The target is phosphoglycerate mutase from Thalassospira.

Target sequence: MIYAAEKFDFPSLPFVFIRHGETDANRAGIIAGSNEPPLNDTGRAQALAIAPLMAMAKWRAVYVSPQDRARTTANLVLADYEAKVLDGLRERHWGDLEGRPIAELCPRFDTPPNGEGFDAMCQRVSFAMQQALAEVSDDLTVIVAHSGVARCILYMTGFEADGPRVPNATPILFRPTKDGWDYENLTENLIKEISA

Starting minibinder sequence: MSRRERIVDFVLSAFERAARGEDLDGVEPDLDLDDDDLDFLIAVMQYALTGYFEEHGFTPELRRIARELAKLARRLRREVRARR

The predicted pose of the binder on its target:
Amino acid sequence: MIYAAEKFDFPSLPFVFIRHGETDANRAGIIAGSNEPPLNDTGRAQALAIAPLMAMAKWRAVYVSPQDRARTTANLVLADYEAKVLDGLRERHWGDLEGRPIAELCPRFDTPPNGEGFDAMCQRVSFAMQQALAEVSDDLTVIVAHSGVARCILYMTGFEADGPRVPNATPILFRPTKDGWDYENLTENLIKEISA
Amino acid sequence: MSRRERIVDFVLSAFERAARGEDLDGVEPDLDLDDDDLDFLIAVMQYALTGYFEEHGFTPELRRIARELAKLARRLRREVRARR
Repeated sequence: MIYAAEKFDFPSLPFVFIRHGETDANRAGIIAGSNEPPLNDTGRAQALAIAPLMAMAKWRAVYVSPQDRARTTANLVLADYEAKVLDGLRERHWGDLEGRPIAELCPRFDTPPNGEGFDAMCQRVSFAMQQALAEVSDDLTVIVAHSGVARCILYMTGFEADGPRVPNATPILFRPTKDGWDYENLTENLIKEISA
Repeated sequence: MSRRERIVDFVLSAFERAARGEDLDGVEPDLDLDDDDLDFLIAVMQYALTGYFEEHGFTPELRRIARELAKLARRLRREVRARR
């Protein structure tokens, strides 16, 4: 049952999601939030490594978080596309927890001091996704953003928000089904299946 | 030589050409690829790009190689679809 999707009016349309490449904050286990750690060399290489897969399809559009790490990832993965910025795709503002070790994260549904509540984040992510998916097309849209945005999407599509963190620079296909949603790592066989 | 071994050799040869600064226009494997072969080929490209980074770091050559392999992958997929 997809009760969270109804609460947030999440669009029932397929898309591809990519979490930005690794940053030194990720490597060090540091909460980045609204800070702007750049991709490290590993993160840039991660992005380049998936460029051949992403080149195999024609994408309707690429939407990206305003933050540098996401924009840089989009530029490396999808060099032939001009990525469109949606402010609602920015990472969760973790307030006073920013810069601290990830082990110090508060529970997801608690609001960090001077930070953003999870429901408020889901609402802005849903609005951004409504904009990104507004035009129906045979070609899918690509979303380049953050771990926290993936958490919102998982929650709003009926999955555990606290499940395993999606890996950096790994394209994930999300698609509606008869009874909810599925998601899985993108492959050429999946591109063929959805582009038929 | 198995299909997978031939695909590995093809990707590594293409990788070396791109690393020397050559484009991959007209580069073709000696077998008719299917969609499963394309998925394997992509995995080999990803592995090779990662291996290059681990060996040499993030260099201007790495970005150029990735772009050439991406163009090759797109062309090969188009050819696979044209045979179906």

All structures and binding outcomes described here come from computational prediction, and none has been measured experimentally.

The first candidate replaces the binder's aspartate 35 with tryptophan and isoleucine 42 with threonine, and its predicted affinity is much lower than that of the starting design. Asp35 forms a salt bridge with target Lys192, which Trp35 only rests against. Ile42 covers the target's hydrophobic Pro52, Leu53 and Met56, whereas the smaller, polar Thr42 meets Glu188 instead. Either loss could account for the result.

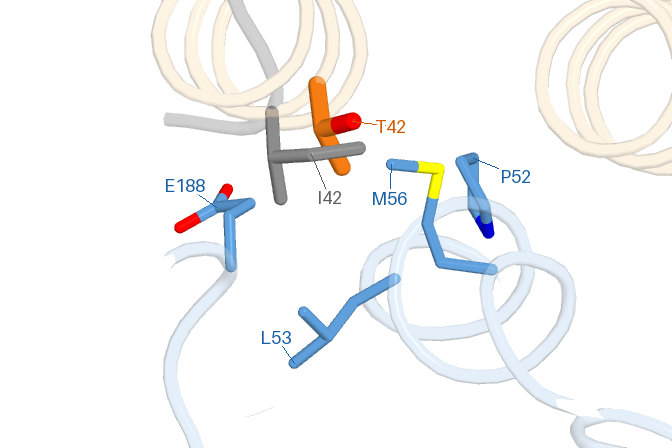
Isoleucine 42 to threonine beside target Pro52, Leu53, Met56 and Glu188, with the old side chain gray, the new one orange and target residues blue. Dashes in these pictures mark polar contacts in a single prediction; a bond that most other predictions lack is treated as absent in the text.

Changing leucine 62 to isoleucine, in the binder's third helix, is predicted to be strongly deleterious. Leu62 lies against target Leu48, but with Ile62 the binder cannot be placed reliably on the target. The two side chains are equal in size, so shape probably matters: isoleucine branches next to the backbone and may fit this spot poorly.

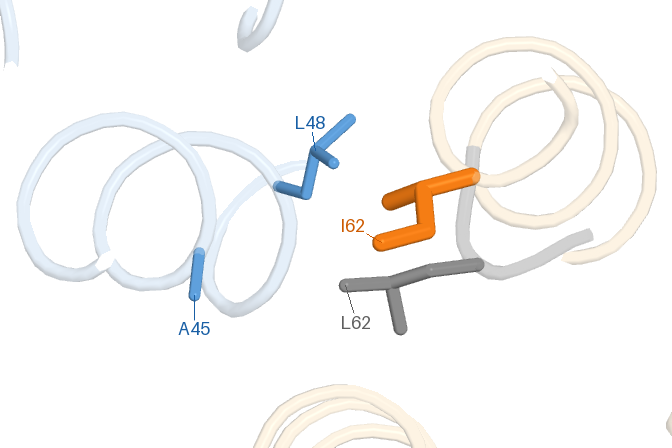
Leucine 62 to isoleucine, with target Ala45 and Leu48.

A candidate combining leucine 38 to lysine with arginine 74 to tryptophan is expected to be a much weaker binder. Leu38 touches target Met56 and Glu188, while Arg74 makes a hydrogen bond to the backbone of target Ala55 and a salt bridge with Asp80. No dependable complex emerges. Putting a charge beside methionine and removing the salt bridge are both plausible causes.

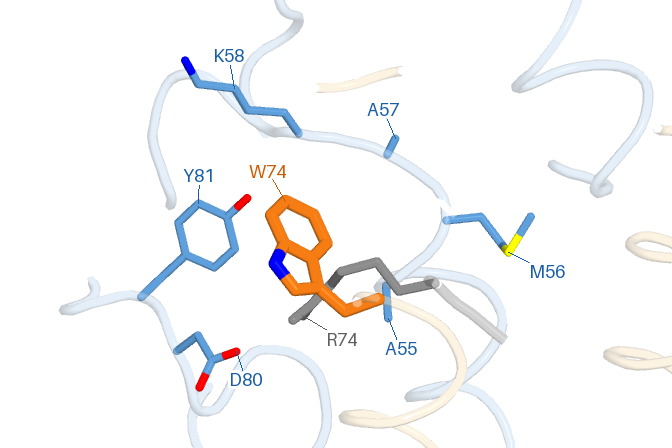
Arginine 74 to tryptophan, with target Ala55, Met56 and Asp80.

With glutamine 46 changed to methionine in the second helix, predicted binding is essentially unchanged. Gln46 only grazes target Ala49 and Ile50, and Met46 settles against Ile50. That hydrophobic gain may be offset elsewhere, since binder Asp36 loses its hydrogen bond to target Asn189. The starting sequence remains the best design so far.

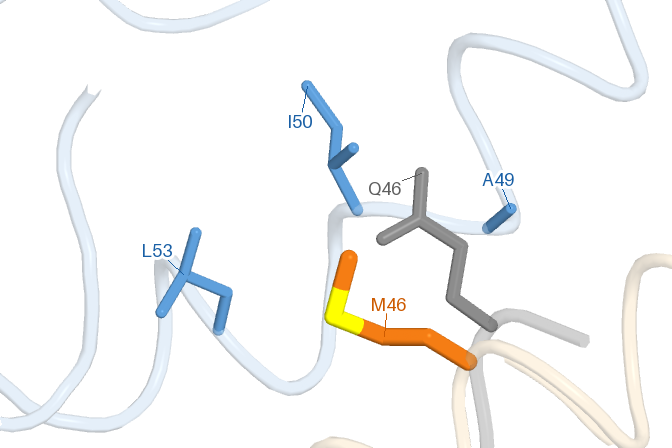
Glutamine 46 to methionine, with target Ala49, Ile50 and Leu53.

The next candidate pairs aspartate 39 to alanine with phenylalanine 58 to tyrosine, and predicted affinity is higher. Asp39 hydrogen-bonds to target Asn189 and the nearby backbone, but holds a negative charge close to Glu188. Ala39 keeps the contact with Glu188 without that likely repulsion, and binder Asp36 gains a salt bridge with target Lys192. In the loop between the second and third helices, Tyr58 retains phenylalanine's contacts with target Asp41, Arg44 and Leu48, though not Ala45. This comparison cannot apportion the gain, and both replacements are carried forward.

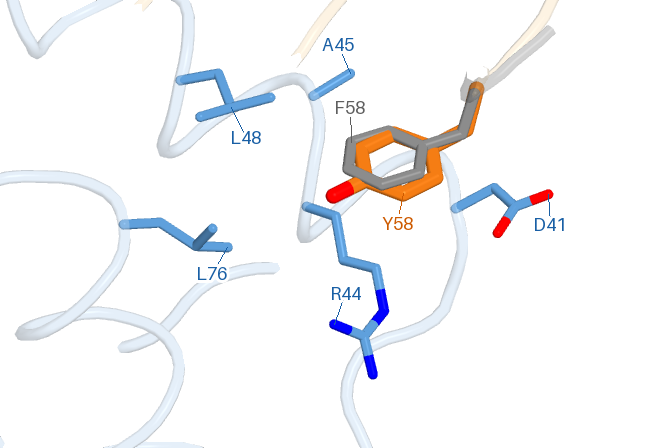
Phenylalanine 58 to tyrosine, with target Asp41, Arg44, Ala45 and Leu48.

Replacing alanine 70 with leucine and arginine 81 with lysine greatly reduces predicted binding relative to this new best design. Leu70 meets target Ala51 just as alanine does, so its bulk gains no new partner. Arg81 hydrogen-bonds to the backbone of target Ser195 and touches Ala196, whereas Lys81 finds no lasting contact. Binder Leu49 also leaves target Pro52, and binder Arg63 leaves target Leu48 and Leu76, suggesting a wider shift of the interface.

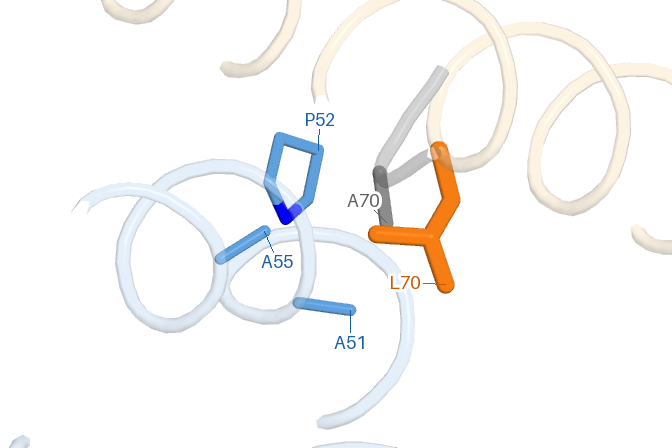
Alanine 70 to leucine, with target Ala51, Pro52 and Ala55.

Alanine 43 to arginine, together with alanine 66 to leucine, is predicted to be highly deleterious. Binder Ala43 only brushes target Glu188, and Ala66 sits against target Leu48. Although arginine could in principle pair with the glutamate, the candidate's position on the target becomes uncertain. One or both of the larger side chains may lack room.

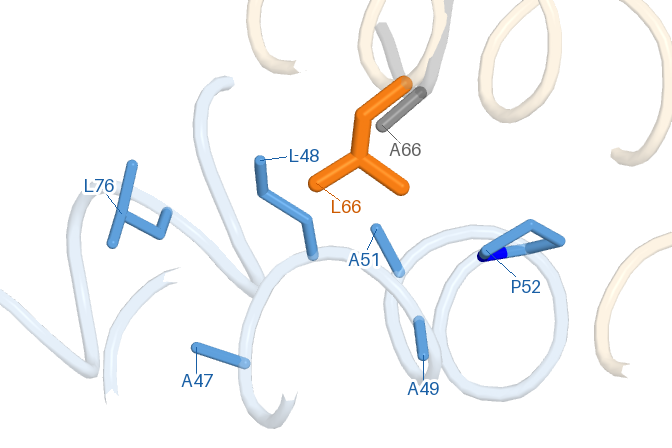
Alanine 66 to leucine, overlaid on the earlier design's pose, with target Leu48, Ala51 and Pro52.

Predicted affinity is far lower when tyrosine 58 alone becomes asparagine. The tyrosine ring spans target Asp41, Arg44 and Leu48, and with asparagine no reliable binding arrangement is found. A short amide probably cannot cover the same surface, even though its polarity might seem to suit the charged neighbors.

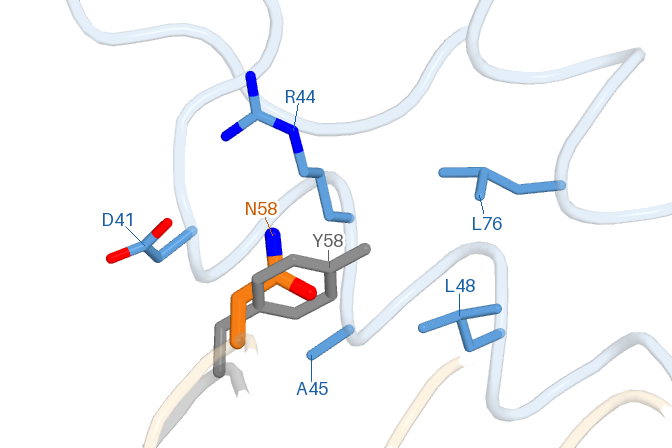
Tyrosine 58 to asparagine, with target Asp41, Arg44 and Leu48.

A candidate with phenylalanine 53 changed to histidine and alanine 66 to phenylalanine is expected to bind much more weakly. Phe53, in the second helix, rests on target Asp41, Thr42 and Ala45, and histidine offers a smaller, more polar ring. Phe66 adds considerable bulk where alanine meets target Leu48. The modelled complex is too uncertain to show which matters more.

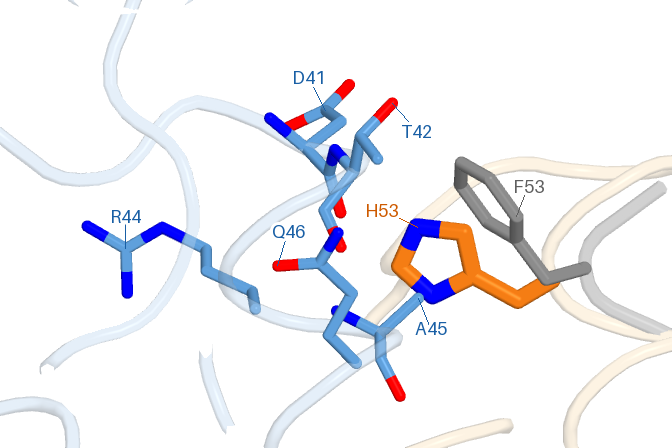
Phenylalanine 53 to histidine, overlaid on the earlier design's pose, with target Asp41, Thr42 and Ala45.

For phenylalanine 53 to leucine plus arginine 81 to histidine, predicted binding is sharply reduced. Leucine stays hydrophobic but lacks the flat ring that lies on target Asp41, Thr42 and Ala45. Histidine is shorter than arginine and may not reach the backbone of target Ser195. Both explanations are tentative, because the binder has no well-defined placement.

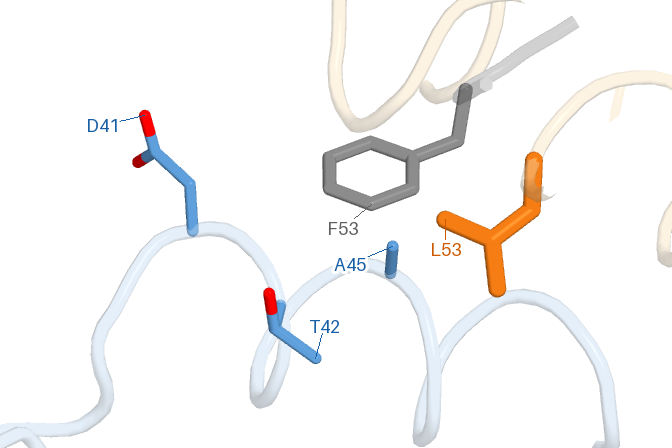
Phenylalanine 53 to leucine, with target Asp41, Thr42 and Ala45.

Changing leucine 49 to tyrosine and phenylalanine 53 to tryptophan gives a much lower predicted affinity. Binder Leu49 fits against target Ala49 and Pro52, one helical turn from where Phe53 meets target Ala45. No trustworthy complex is obtained, perhaps because the larger rings hold the binder's second helix away from this stretch of small side chains.

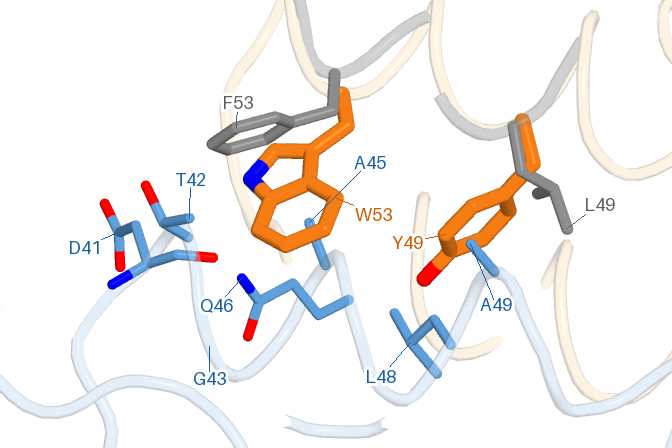
Phenylalanine 53 to tryptophan and leucine 49 to tyrosine, overlaid on the earlier design's pose, with target Asp41, Thr42, Ala45 and Ala49.

Combining leucine 49 to tyrosine with tyrosine 58 to aspartate is predicted to be strongly deleterious, and the binding geometry is again unresolved. Tyr49 may crowd target Ala49 and Pro52. Asp58, like asparagine, gives up the ring that covers target Leu48, and it brings a negative charge near target Asp41. Any attraction to target Arg44 appears insufficient to compensate.

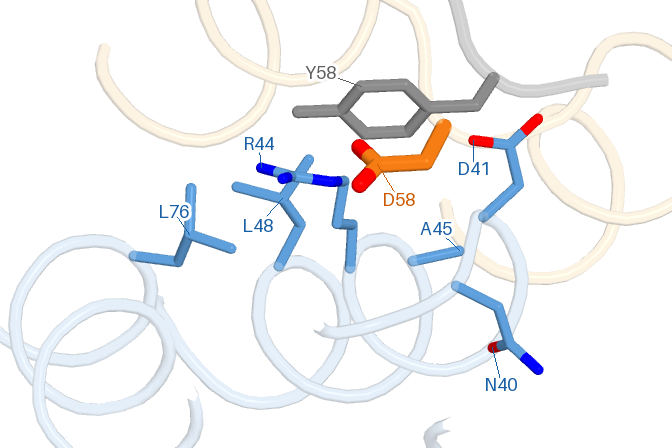
Tyrosine 58 to aspartate, overlaid on the earlier design's pose, with target Asp41, Arg44 and Leu48.

Returning tyrosine 58 to phenylalanine, with nothing else altered, lowers predicted affinity. Both rings contact target Asp41, Arg44 and Leu48, and binder Arg67 even gains a salt bridge with target Asp80, so the contacts do not explain the decline. The hydroxyl may suit the charged surroundings, although no hydrogen bond is evident. Because this replacement is isolated, it indicates that Tyr58 contributes to the earlier gain.

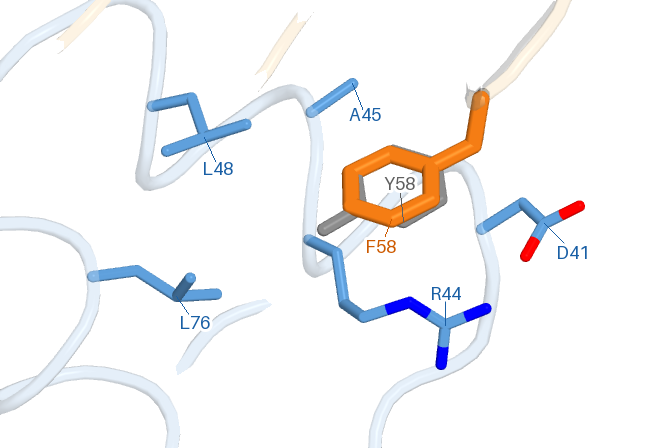
Tyrosine 58 to phenylalanine, with target Asp41, Arg44, Ala45 and Leu48.

The candidate carrying leucine 49 to glutamine and arginine 63 to threonine is expected to be a far weaker binder. Polar Gln49 only skims target Ala49 and Pro52, where leucine sits firmly. The long Arg63 side chain lies along target Leu48 and Leu76, while Thr63 scarcely reaches Leu48. A new hydrogen bond from binder Gln46 to the backbone of target Ala49 apparently cannot make up for the lost hydrophobic contact.

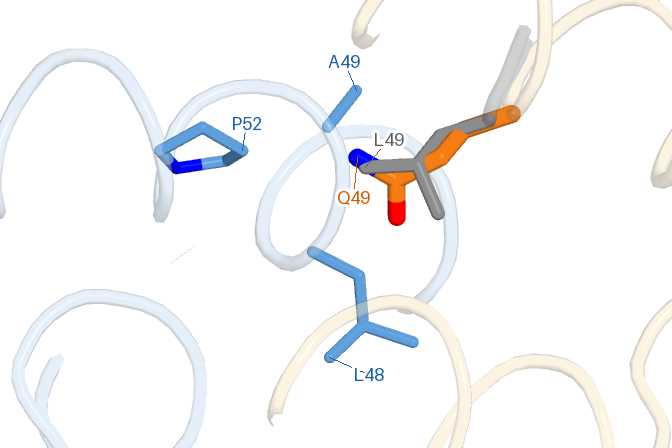
Leucine 49 to glutamine, with target Leu48, Ala49 and Pro52.

Predicted binding is reduced when tyrosine 58 to phenylalanine is accompanied by leucine 69 to phenylalanine. Phe58 keeps the ring's contacts and adds target Ala45, but binder Arg63 loses target Leu76. At binder position 69, neither side chain does more than graze target Pro52. The decline resembles that with Phe58 alone, suggesting that Phe69 changes little.

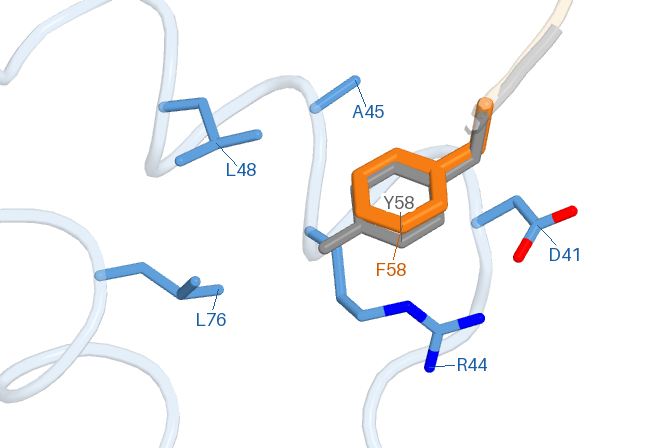
Tyrosine 58 to phenylalanine in the Phe69 candidate, with target Asp41, Arg44, Ala45 and Leu48.

Pairing tyrosine 58 to phenylalanine with arginine 81 to tryptophan leads to a much lower predicted affinity. Phe58 still covers target Asp41, Arg44, Ala45 and Leu48. Trp81 leans on target Lys192 and Ser195 but loses arginine's hydrogen bond to the Ser195 backbone. The salt bridge to Lys192 passes from binder Asp36 to Asp35, and binder Arg74 no longer rests on target Ala55. The drop exceeds that with Phe58 alone, so Trp81 probably adds a cost of its own.

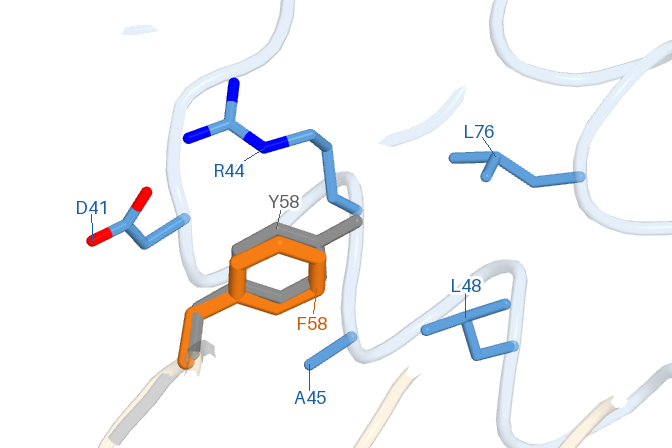
Tyrosine 58 to phenylalanine in the Trp81 candidate, with target Asp41, Arg44, Ala45 and Leu48.

Alanine 73 to valine, in the third helix, is predicted to be beneficial. In the best design so far, Ala73 reaches only target Pro52, whereas Val73 also meets Ala55 and Met56. The added methyl groups appear to fill spare room on this hydrophobic patch without displacing other contacts. Val73 is carried forward alongside Ala39 and Tyr58.

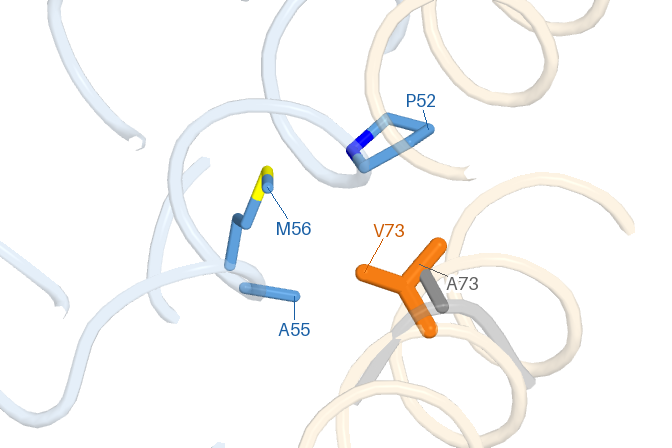
Alanine 73 to valine, with target Pro52, Ala55 and Met56.

With isoleucine 42 changed to valine and glutamine 46 to methionine, predicted binding is improved over the Val73 design. Val42 keeps isoleucine's contacts with target Pro52, Leu53 and Met56, and Met46 lies against Leu53, which glutamine only brushes. Binder Arg77 gains contact with target Ala57 but loses a hydrogen bond to the Ser195 backbone, and binder Leu38 leaves target Met56. Met46 alone is neutral in the starting design, so the smaller valine may make room for it, though neither replacement can be credited separately. Both are kept.

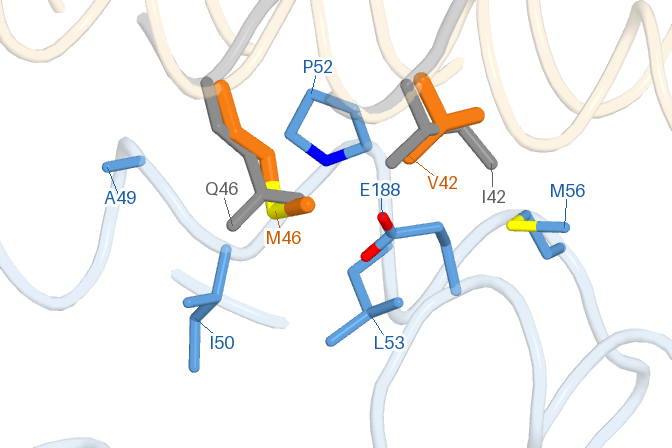
Isoleucine 42 to valine and glutamine 46 to methionine, with target Ile50, Pro52, Leu53 and Met56.

This candidate is the best overall, differing from the start at Ala39, Val42, Met46, Tyr58 and Val73. Its predicted affinity is much higher than that of the starting design, and its interface is modelled with confidence.

Final sequence: MSRRERIVDFVLSAFERAARGEDLDGVEPDLDLDDDDLAFLVAVMMYALTGYFEEHGYTPELRRIARELAKLVRRLRREVRARR

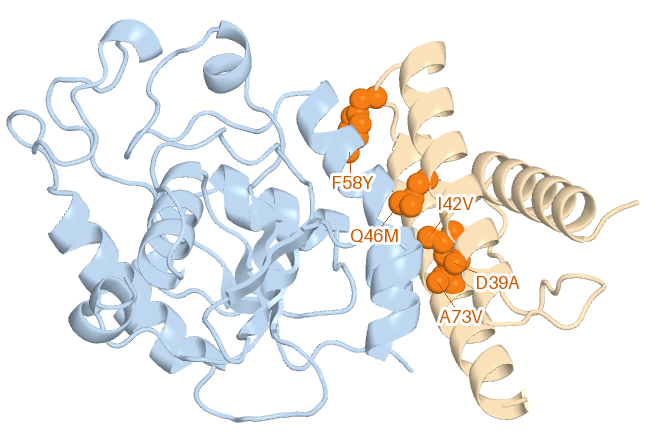
The whole final complex, with the target pale blue, the binder pale orange and the side chains that differ from the start as orange spheres.

The predictions favor a binder whose second and third helices cover the target's largely hydrophobic stretch from Ala45 to Met56 with closely fitted side chains. Binder Val42, Met45, Met46, Leu49 and Val73 supply small to medium nonpolar groups around target Pro52, Leu53 and Met56. Target Leu48 is covered by binder Leu62, Ala66 and the long side chain of Arg63. Near target Asp41, the favored residues are phenylalanine at binder position 53 and an aromatic ring at 58, preferably tyrosine.

At the edges, the favored design uses polar contacts: binder Asp36 pairs with target Lys192, Arg74 pairs with Asp80, and Arg77 and Arg81 hydrogen-bond to the backbone at Met56 and Ser195, respectively. Uncharged alanines at binder positions 39 and 43 face target Glu188.

The clearest replacements to avoid are isoleucine at binder position 62 and asparagine at 58, each strongly deleterious alone in the predictions. Paired replacements give less certain evidence, but argue against extra bulk at 49, 66 and 70, polar side chains at 42 and 49, shortening Arg63, and replacing Phe53, Arg74 or Arg81.